# Editing a minibinder against a DinB-like protein

The target is a DinB-like domain-containing protein from Bacilli.

Target sequence: MKKQQILETHKNYQTWLDSLQEMNKEQAMSPYAPGKWSPNEIVMHLAEWDRFTFEERLPVMKEGAKLESFPAFDEFNAKAASRAAEQTFEETVTYAKNERQRITQKLEELDEIEWDKGFHIGDHALSITSYFTDFSQHDEHHKRQIEQVRGS

Starting binder sequence: FSGNKIHKIIIYDELKEKVKDEKELIEFSEKNYDEFNDDLGGGKKYSKEEVLKIFRDIWNEVLEDLAK

Here is the predicted structure of the unmutated complex.
Amino acid sequence: MKKQQILETHKNYQTWLDSLQEMNKEQAMSPYAPGKWSPNEIVMHLAEWDRFTFEERLPVMKEGAKLESFPAFDEFNAKAASRAAEQTFEETVTYAKNERQRITQKLEELDEIEWDKGFHIGDHALSITSYFTDFSQHDEHHKRQIEQVRGS
Amino acid sequence: FSGNKIHKIIIYDELKEKVKDEKELIEFSEKNYDEFNDDLGGGKKYSKEEVLKIFRDIWNEVLEDLAK
């Protein structure tokens, strides 16, 4: 994907988050399938990875940088689920919108040439383009989980 | 494996840190089976045997890289 395509996916993600305000509140707080996360937990999971991206990744994504490895995914995801339990679905959706907006504003400021300059996370080579392409796929994966139950 | 590059990086680094032998590989695979299928596998559902094979293949890459 390229800068403008990624920015468009962010705009569509915000529109999708707005649409969740119409979701039944009891359904949003219940697992989307037996033994799975609730929509509230899924949205918080997405928002917490966005907060991590904005606070821990974007400030140091510079050509030639060596960034720290990703946090342990099970521990990170468990913390996100715990935070989801502390707030309403409306609060979680608002939080997710705010966290993604911070990323979108920063990405708009970056010249397109900076998007393809290489850095490392641990020993693995990435760019801003490859990082956000992969996270856009992650967004779509979790959108599909929520959308499976939304029309029922 | 249907996961993207970042999904593989996360698994690679955790295997490198947490897994020292075959017993620990099997334990790691069993512990993380549900989260892999729900989050890191990219949407395809895998059997327990398929998840173990995916993790073993990535762990073999870790071992090859450490031997260099």

All structures and effects on binding described here were computed, and none has been tested by experiment.

## Round 1

Y12F/E14D/E35D/D38E had a negative predicted effect relative to the starting design, which remained the baseline. Shortening the binder's E14, in helix 1, removed its hydrogen bond to the backbone of target F73. Shortening E35, in helix 2, removed its contacts with target D74 and N77. The longer E38 reached target W37 but gave up the salt bridge to K36, while F12 still lay against target H124. The acidic swaps preserved charge, so altered reach was a plausible cause.

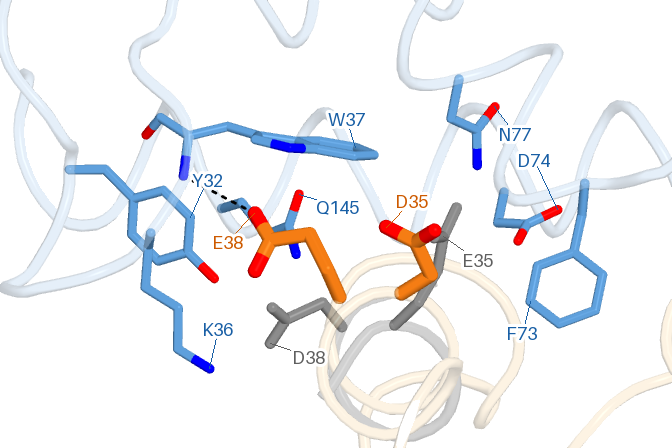
D38E and E35D near target K36, W37, F73 and N77, with old side chains in gray, new ones in orange and target residues in blue. Each close-up shows one of several predicted models, with close polar atoms joined by dashes; the description keeps to bonds found in a majority of the models.

## Round 2

The predicted effect of N4L/K5R/I9F/D39E was strongly negative. The binder's D39, in helix 2, had hydrogen-bonded to target N77, H138 and H142, and the longer glutamate kept only the bond to H142. Near the binder's N-terminus, L4 lost the hydrogen bonds to target D134 and Q137, and F9 no longer touched target F70. R5 formed a salt bridge with target D134, but the backbone bonds from binder positions 5 and 6 to that residue disappeared.

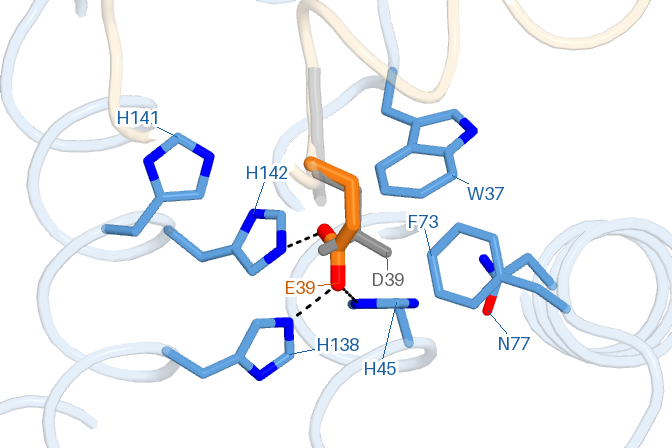
D39E beside target N77, H138 and H142.

## Round 3

I10L/D13P/K16Q/E35D gave a large negative predicted effect. No reliable binding arrangement emerged, so the new contacts could not be read. In the baseline, binder I10 had rested on target F70 and F73, D13 had hydrogen-bonded to target S69 and H124, and K16 had paired with target D123. Proline lacks a backbone amide hydrogen and may have disrupted helix 1, though it was not tested alone.

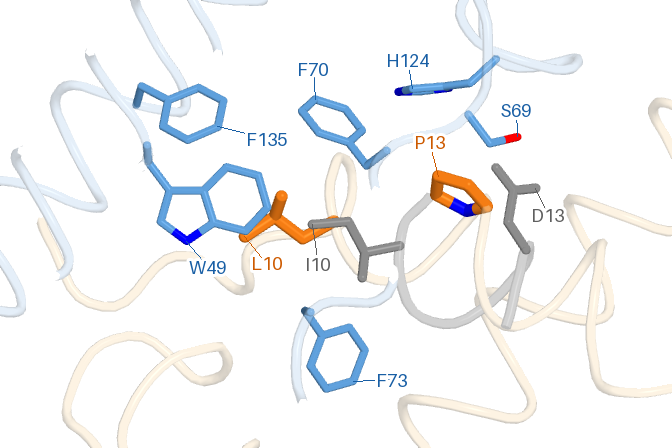
I10L and D13P with target S69, F70, F73 and H124.

## Round 4

For Y12R/D38T/L40F, the predicted effect was negative. The binder's Y12 had lain against target H124, which arginine only grazed. T38 kept the backbone hydrogen bonds to target H141 and Q145 and touched W37, but being neutral it could not form the salt bridge to K36. F40 contacted target F73, as leucine had. The lost ring contact and charge pair may both have mattered.

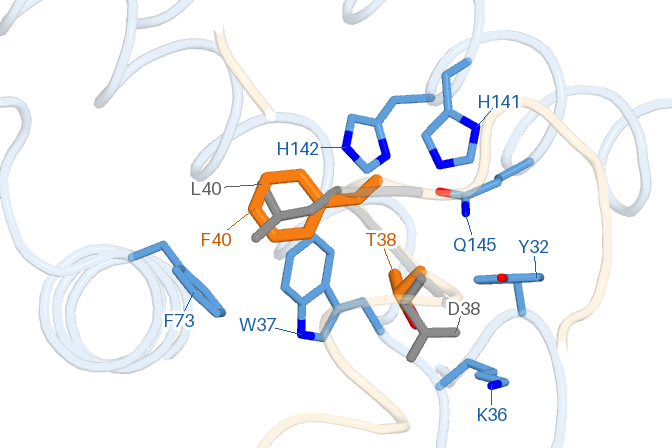
D38T and L40F near target K36, W37 and F73.

## Round 5

K5R/I10M/L40M had a positive predicted effect and became the baseline. In the binder's helix 1, M10 retained the contacts with target F70 and F73 and also reached W49, suggesting that a flexible, unbranched side chain suited this aromatic cluster. M40 stayed on target F73. R5 only brushed target S130 and D134, where lysine had made hydrogen bonds to A125 and D134.

Elsewhere, binder H7 and F28 picked up target H138 and F73, respectively, and binder K18 paired with target E75, while a few other contacts faded. The gain could not be assigned to any one edit.

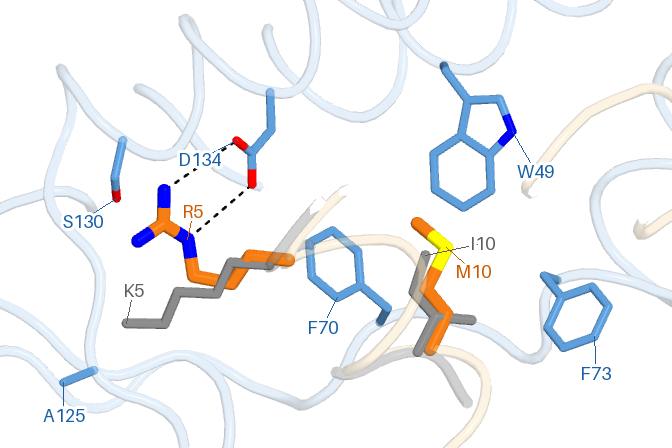
I10M and K5R with target W49, F70, F73 and D134.

## Round 6

A negative predicted effect followed E14Q/D38E/D39Y. In this baseline, binder D39 hydrogen-bonded to target H45, N77, H138 and H142. Tyrosine packed into the same area but made none of those bonds, consistent with a site that needed a compact polar group. E38 again lost the salt bridge to target K36. Q14 removed a like-charge clash with target D74, but also the bond to the F73 backbone.

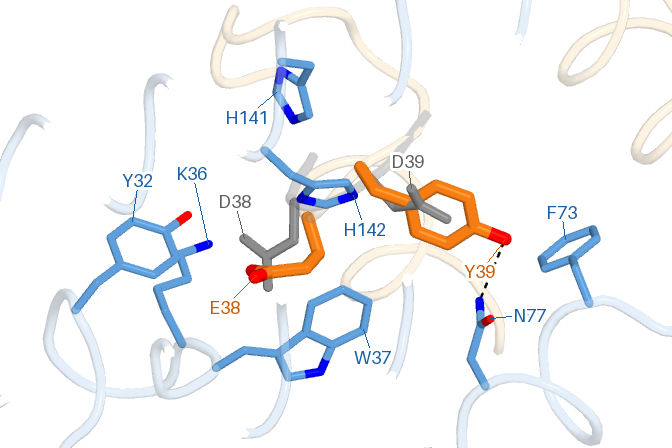
D39Y and D38E among target Y32, K36, W37, N77 and H142.

## Round 7

S2Y/E14R/N32Y was essentially neutral in its predicted effect, and the baseline stayed. The binder's R14 replaced the repulsion near target D74 with salt bridges to D74 and E75. Y32, in binder helix 2, kept its contact with target F73 and added a hydrogen bond to D74, while position 2 remained without a stable contact. Binder K18 lost its own salt bridges to that acidic pair and binder F28 left target F73, which may have offset the gains.

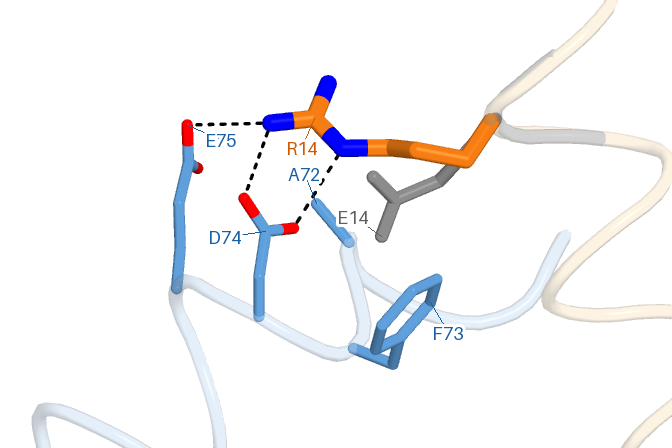
E14R beside target A72, F73, D74 and E75.

## Round 8

With N4Y/R5Y/I9L/E35K, the predicted effect was sharply negative, and the binder could not be placed with confidence. Binder N4 had hydrogen-bonded to the backbone of target D134, I9 had covered target F70 and H124, and E35 had bonded to target N77. Adjacent tyrosines might have crowded the region around D134, but there was no dependable structure to show it.

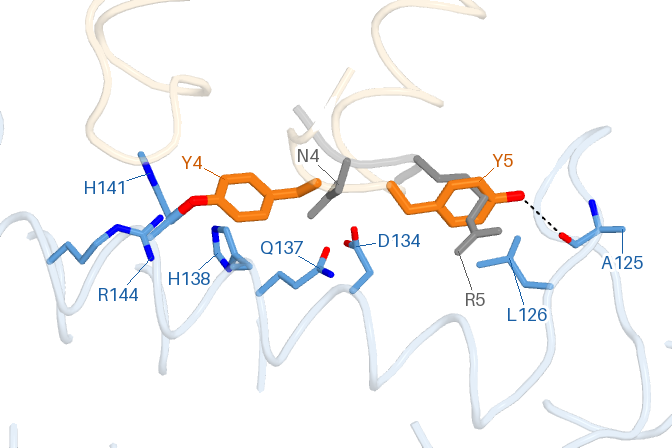
N4Y and R5Y near target D134, Q137 and H138.

## Round 9

I6Y/M10F/E35N/D38L produced a strongly negative predicted effect. The binder shifted on the target. Its I6 had nestled among target F70, L126, Y131, D134 and F135, and tyrosine lost both L126 and the backbone bond to D134. F10 did not reach target W49, and N35 left target F73. L38 lost the salt bridge to target K36 and the backbone bonds to H141 and Q145. Rigid rings at positions 6 and 10 may have displaced helix 1.

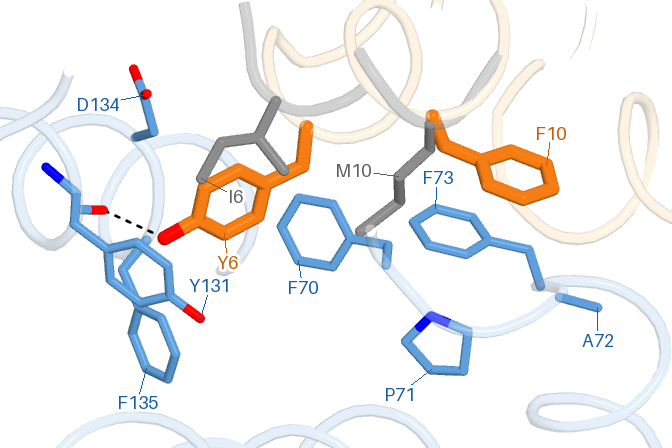
I6Y and M10F against target F70, F73, Y131 and F135.

## Round 10

The predicted effect of N4Y/D39Q/G43N was large and negative. The binder's Q39 kept hydrogen bonds to target H45 and H138 but lost those to N77 and H142, so a longer, neutral amide only partly imitated aspartate. Y4 traded target D134 for Q137, H138 and H141. Position 43, in the loop after helix 2, made only a glancing contact before and after the edit.

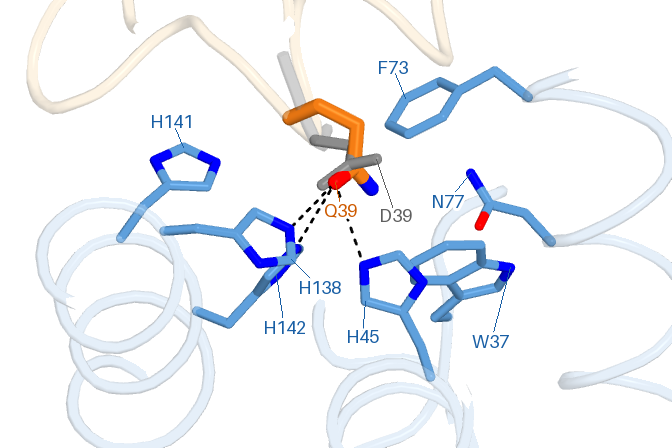
D39Q with target H45, N77, H138 and H142.

## Round 11

For E14R/K18L/G41S, the predicted effect was positive, and all three edits entered the baseline. As in round 7, binder R14 formed salt bridges with target D74 and E75 while still lying against A72 and F73. L18 gave up lysine's bridges to the same acids, and S41, like the glycine before it, had no steady contact.

The binder's positive charge at this patch thus moved to a position that had been acidic. Removing K18 may have avoided competition between neighboring cations, but the different outcome from round 7 could also have come from the other accompanying edits.

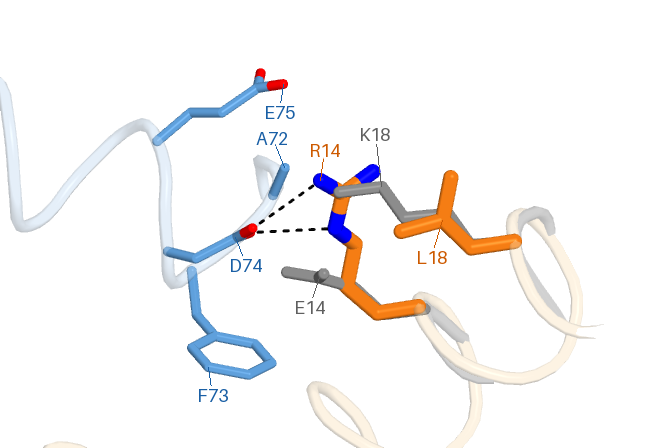
E14R and K18L near target D74 and E75.

## Round 12

Y12N/E35Q/D39N had a negative predicted effect. The binder's N39, though nearly the size of aspartate, lost the hydrogen bonds to target H45, H138 and H142. This suggested that the carboxylate mattered as well as the length. Q35 preserved the contacts with target F73 and N77, whereas N12 barely reached target H124.

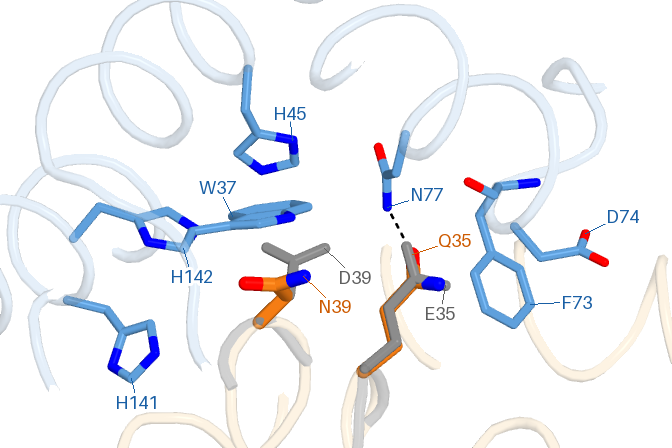
D39N and E35Q beside target H45, F73, N77 and H142.

## Round 13

I6D/H7K/D39L was strongly negative in its predicted effect. The modeled complex was too uncertain to interpret. The edits put a charge where binder I6 had met target F70, Y131 and F135, and a hydrocarbon where D39 had bonded to the target's histidines, both likely mismatches. They also replaced binder H7, which had rested on target H138.

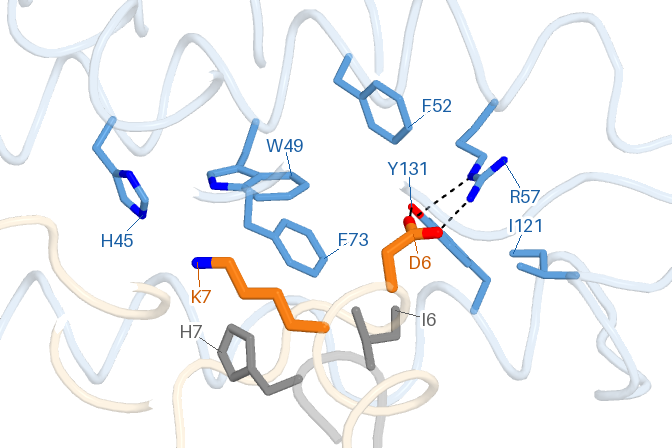
I6D and H7K with target H45, W49, F73 and Y131.

## Round 14

G3V/L15I/E30D/N32Y gave a positive predicted effect and was carried forward as the baseline. The binder's Y32 kept the contact with target F73 and added packing and a hydrogen bond at D74, a natural fit for a ring with a polar tip. The other edited positions had no lasting target contact.

Binder N4 regained its bond to target Q137, I9 regained target L126, and the G43 backbone bonded to target H141. Meanwhile binder I6, D13 and F28 lost interactions with target L126, H124 and F73, respectively. Y32 offered the most direct explanation, but it had also appeared in the neutral round 7, so indirect effects remained possible.

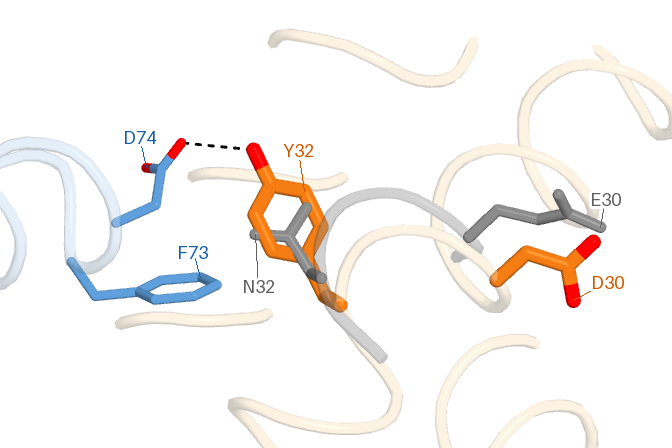
N32Y and E30D, shown with target F73 and D74.

## Round 15

A large negative predicted effect came with D13K/F28S/G42D, and no trustworthy complex was obtained. Binder D13 and F28 had only skimmed the target, so their contacts did little to explain it. The G42 backbone had hydrogen-bonded to target R144. Replacing that glycine may have restricted the loop, and losing F28 may have weakened the binder's own packing.

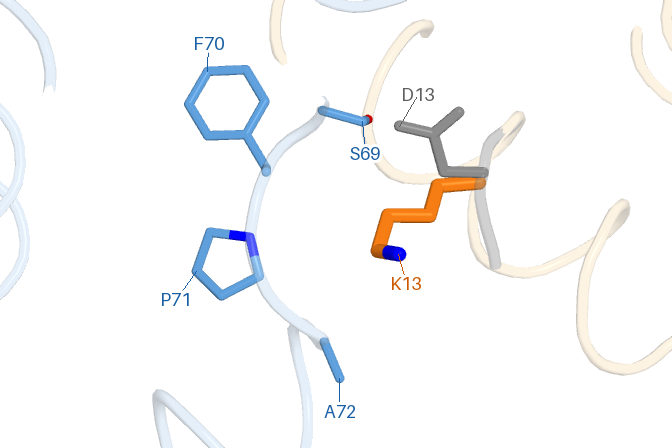
D13K near target S69, F70, P71 and A72.

## Round 16

The predicted effect of D38L/D39H/M40V/G42N was heavily negative. Binder L38 gained packing but lost the salt bridge to target K36. H39 kept a bond to target H142 and lost those to H45, N77 and H138. The shorter V40 left target F73, and N42 lost the backbone bond to target R144. At the binder's other end, the backbone bonds from R5 and I6 to target D134 also vanished.

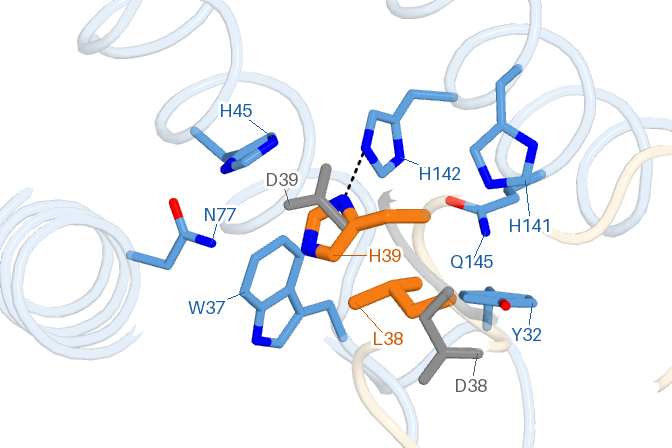
D39H and D38L among target Y32, W37, H45, N77 and H142.

## Round 17

I6V/M10W/D13W/G42T had a strongly negative predicted effect, with no credible placement of the binder. Valine would have filled less of the space that binder I6 occupied, while tryptophan may have been too bulky where M10 met target W49, F70 and F73. Another large ring at position 13 and the loss of G42 left the cause unresolved.

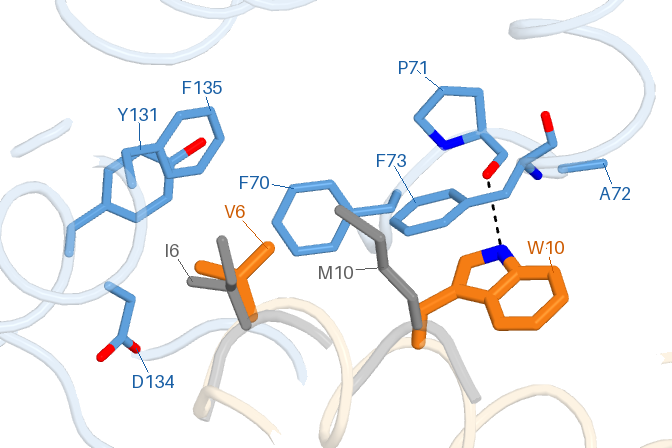
I6V and M10W with target F70, F73, Y131 and F135.

## The resulting design

The best design was the baseline from round 14, combining G3V/K5R/I10M/E14R/L15I/K18L/E30D/N32Y/L40M/G41S. Its interface was modeled with confidence, and its predicted binding was far better than that of the start.

Final binder sequence: FSVNRIHKIMIYDRIKELVKDEKELIEFSDKYYDEFNDDMSGGKKYSKEEVLKIFRDIWNEVLEDLAK

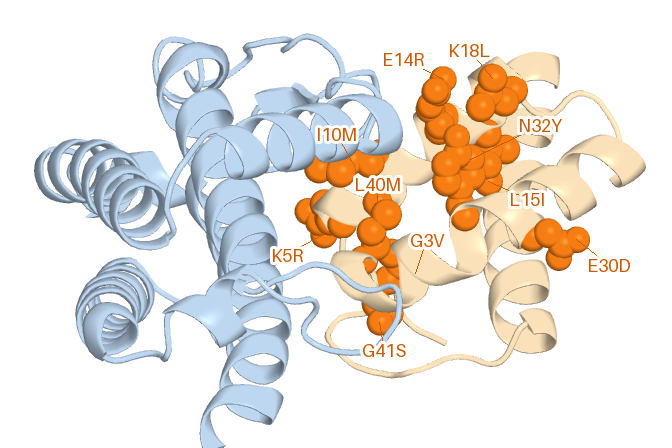
The final complex, with the target in pale blue, the binder in pale orange and side chains that differ from the start as orange spheres.

## What this target wants from a binder

Because edits always came in groups, these preferences are inferences. The predictions favor aliphatic side chains on the binder's helix 1: I6 against target F70, Y131 and F135, I9 against F70 and H124, and M10 reaching W49. They also favor Y12 on target H124, and binder Y32 and M40 around target F73.

Among polar positions, the predictions favor aspartate at binder 39, facing target H45, N77, H138 and H142, and at 38, paired with target K36. Every design that replaced either fared worse. Binder E35 bonded to target N77, and R14, together with L18, suited the acidic target pair D74 and E75. Binder N4 and the backbone of positions 5 and 6 held target D134, while the backbone of G42 and G43 held target R144 and H141.

The predictions argue against aromatic rings at binder positions 4, 6 and 10, charge at 6, proline within helix 1 and side chains on the loop glycines 42 and 43. Even conservative swaps at D38 and D39 lost key salt bridges or hydrogen bonds in the models.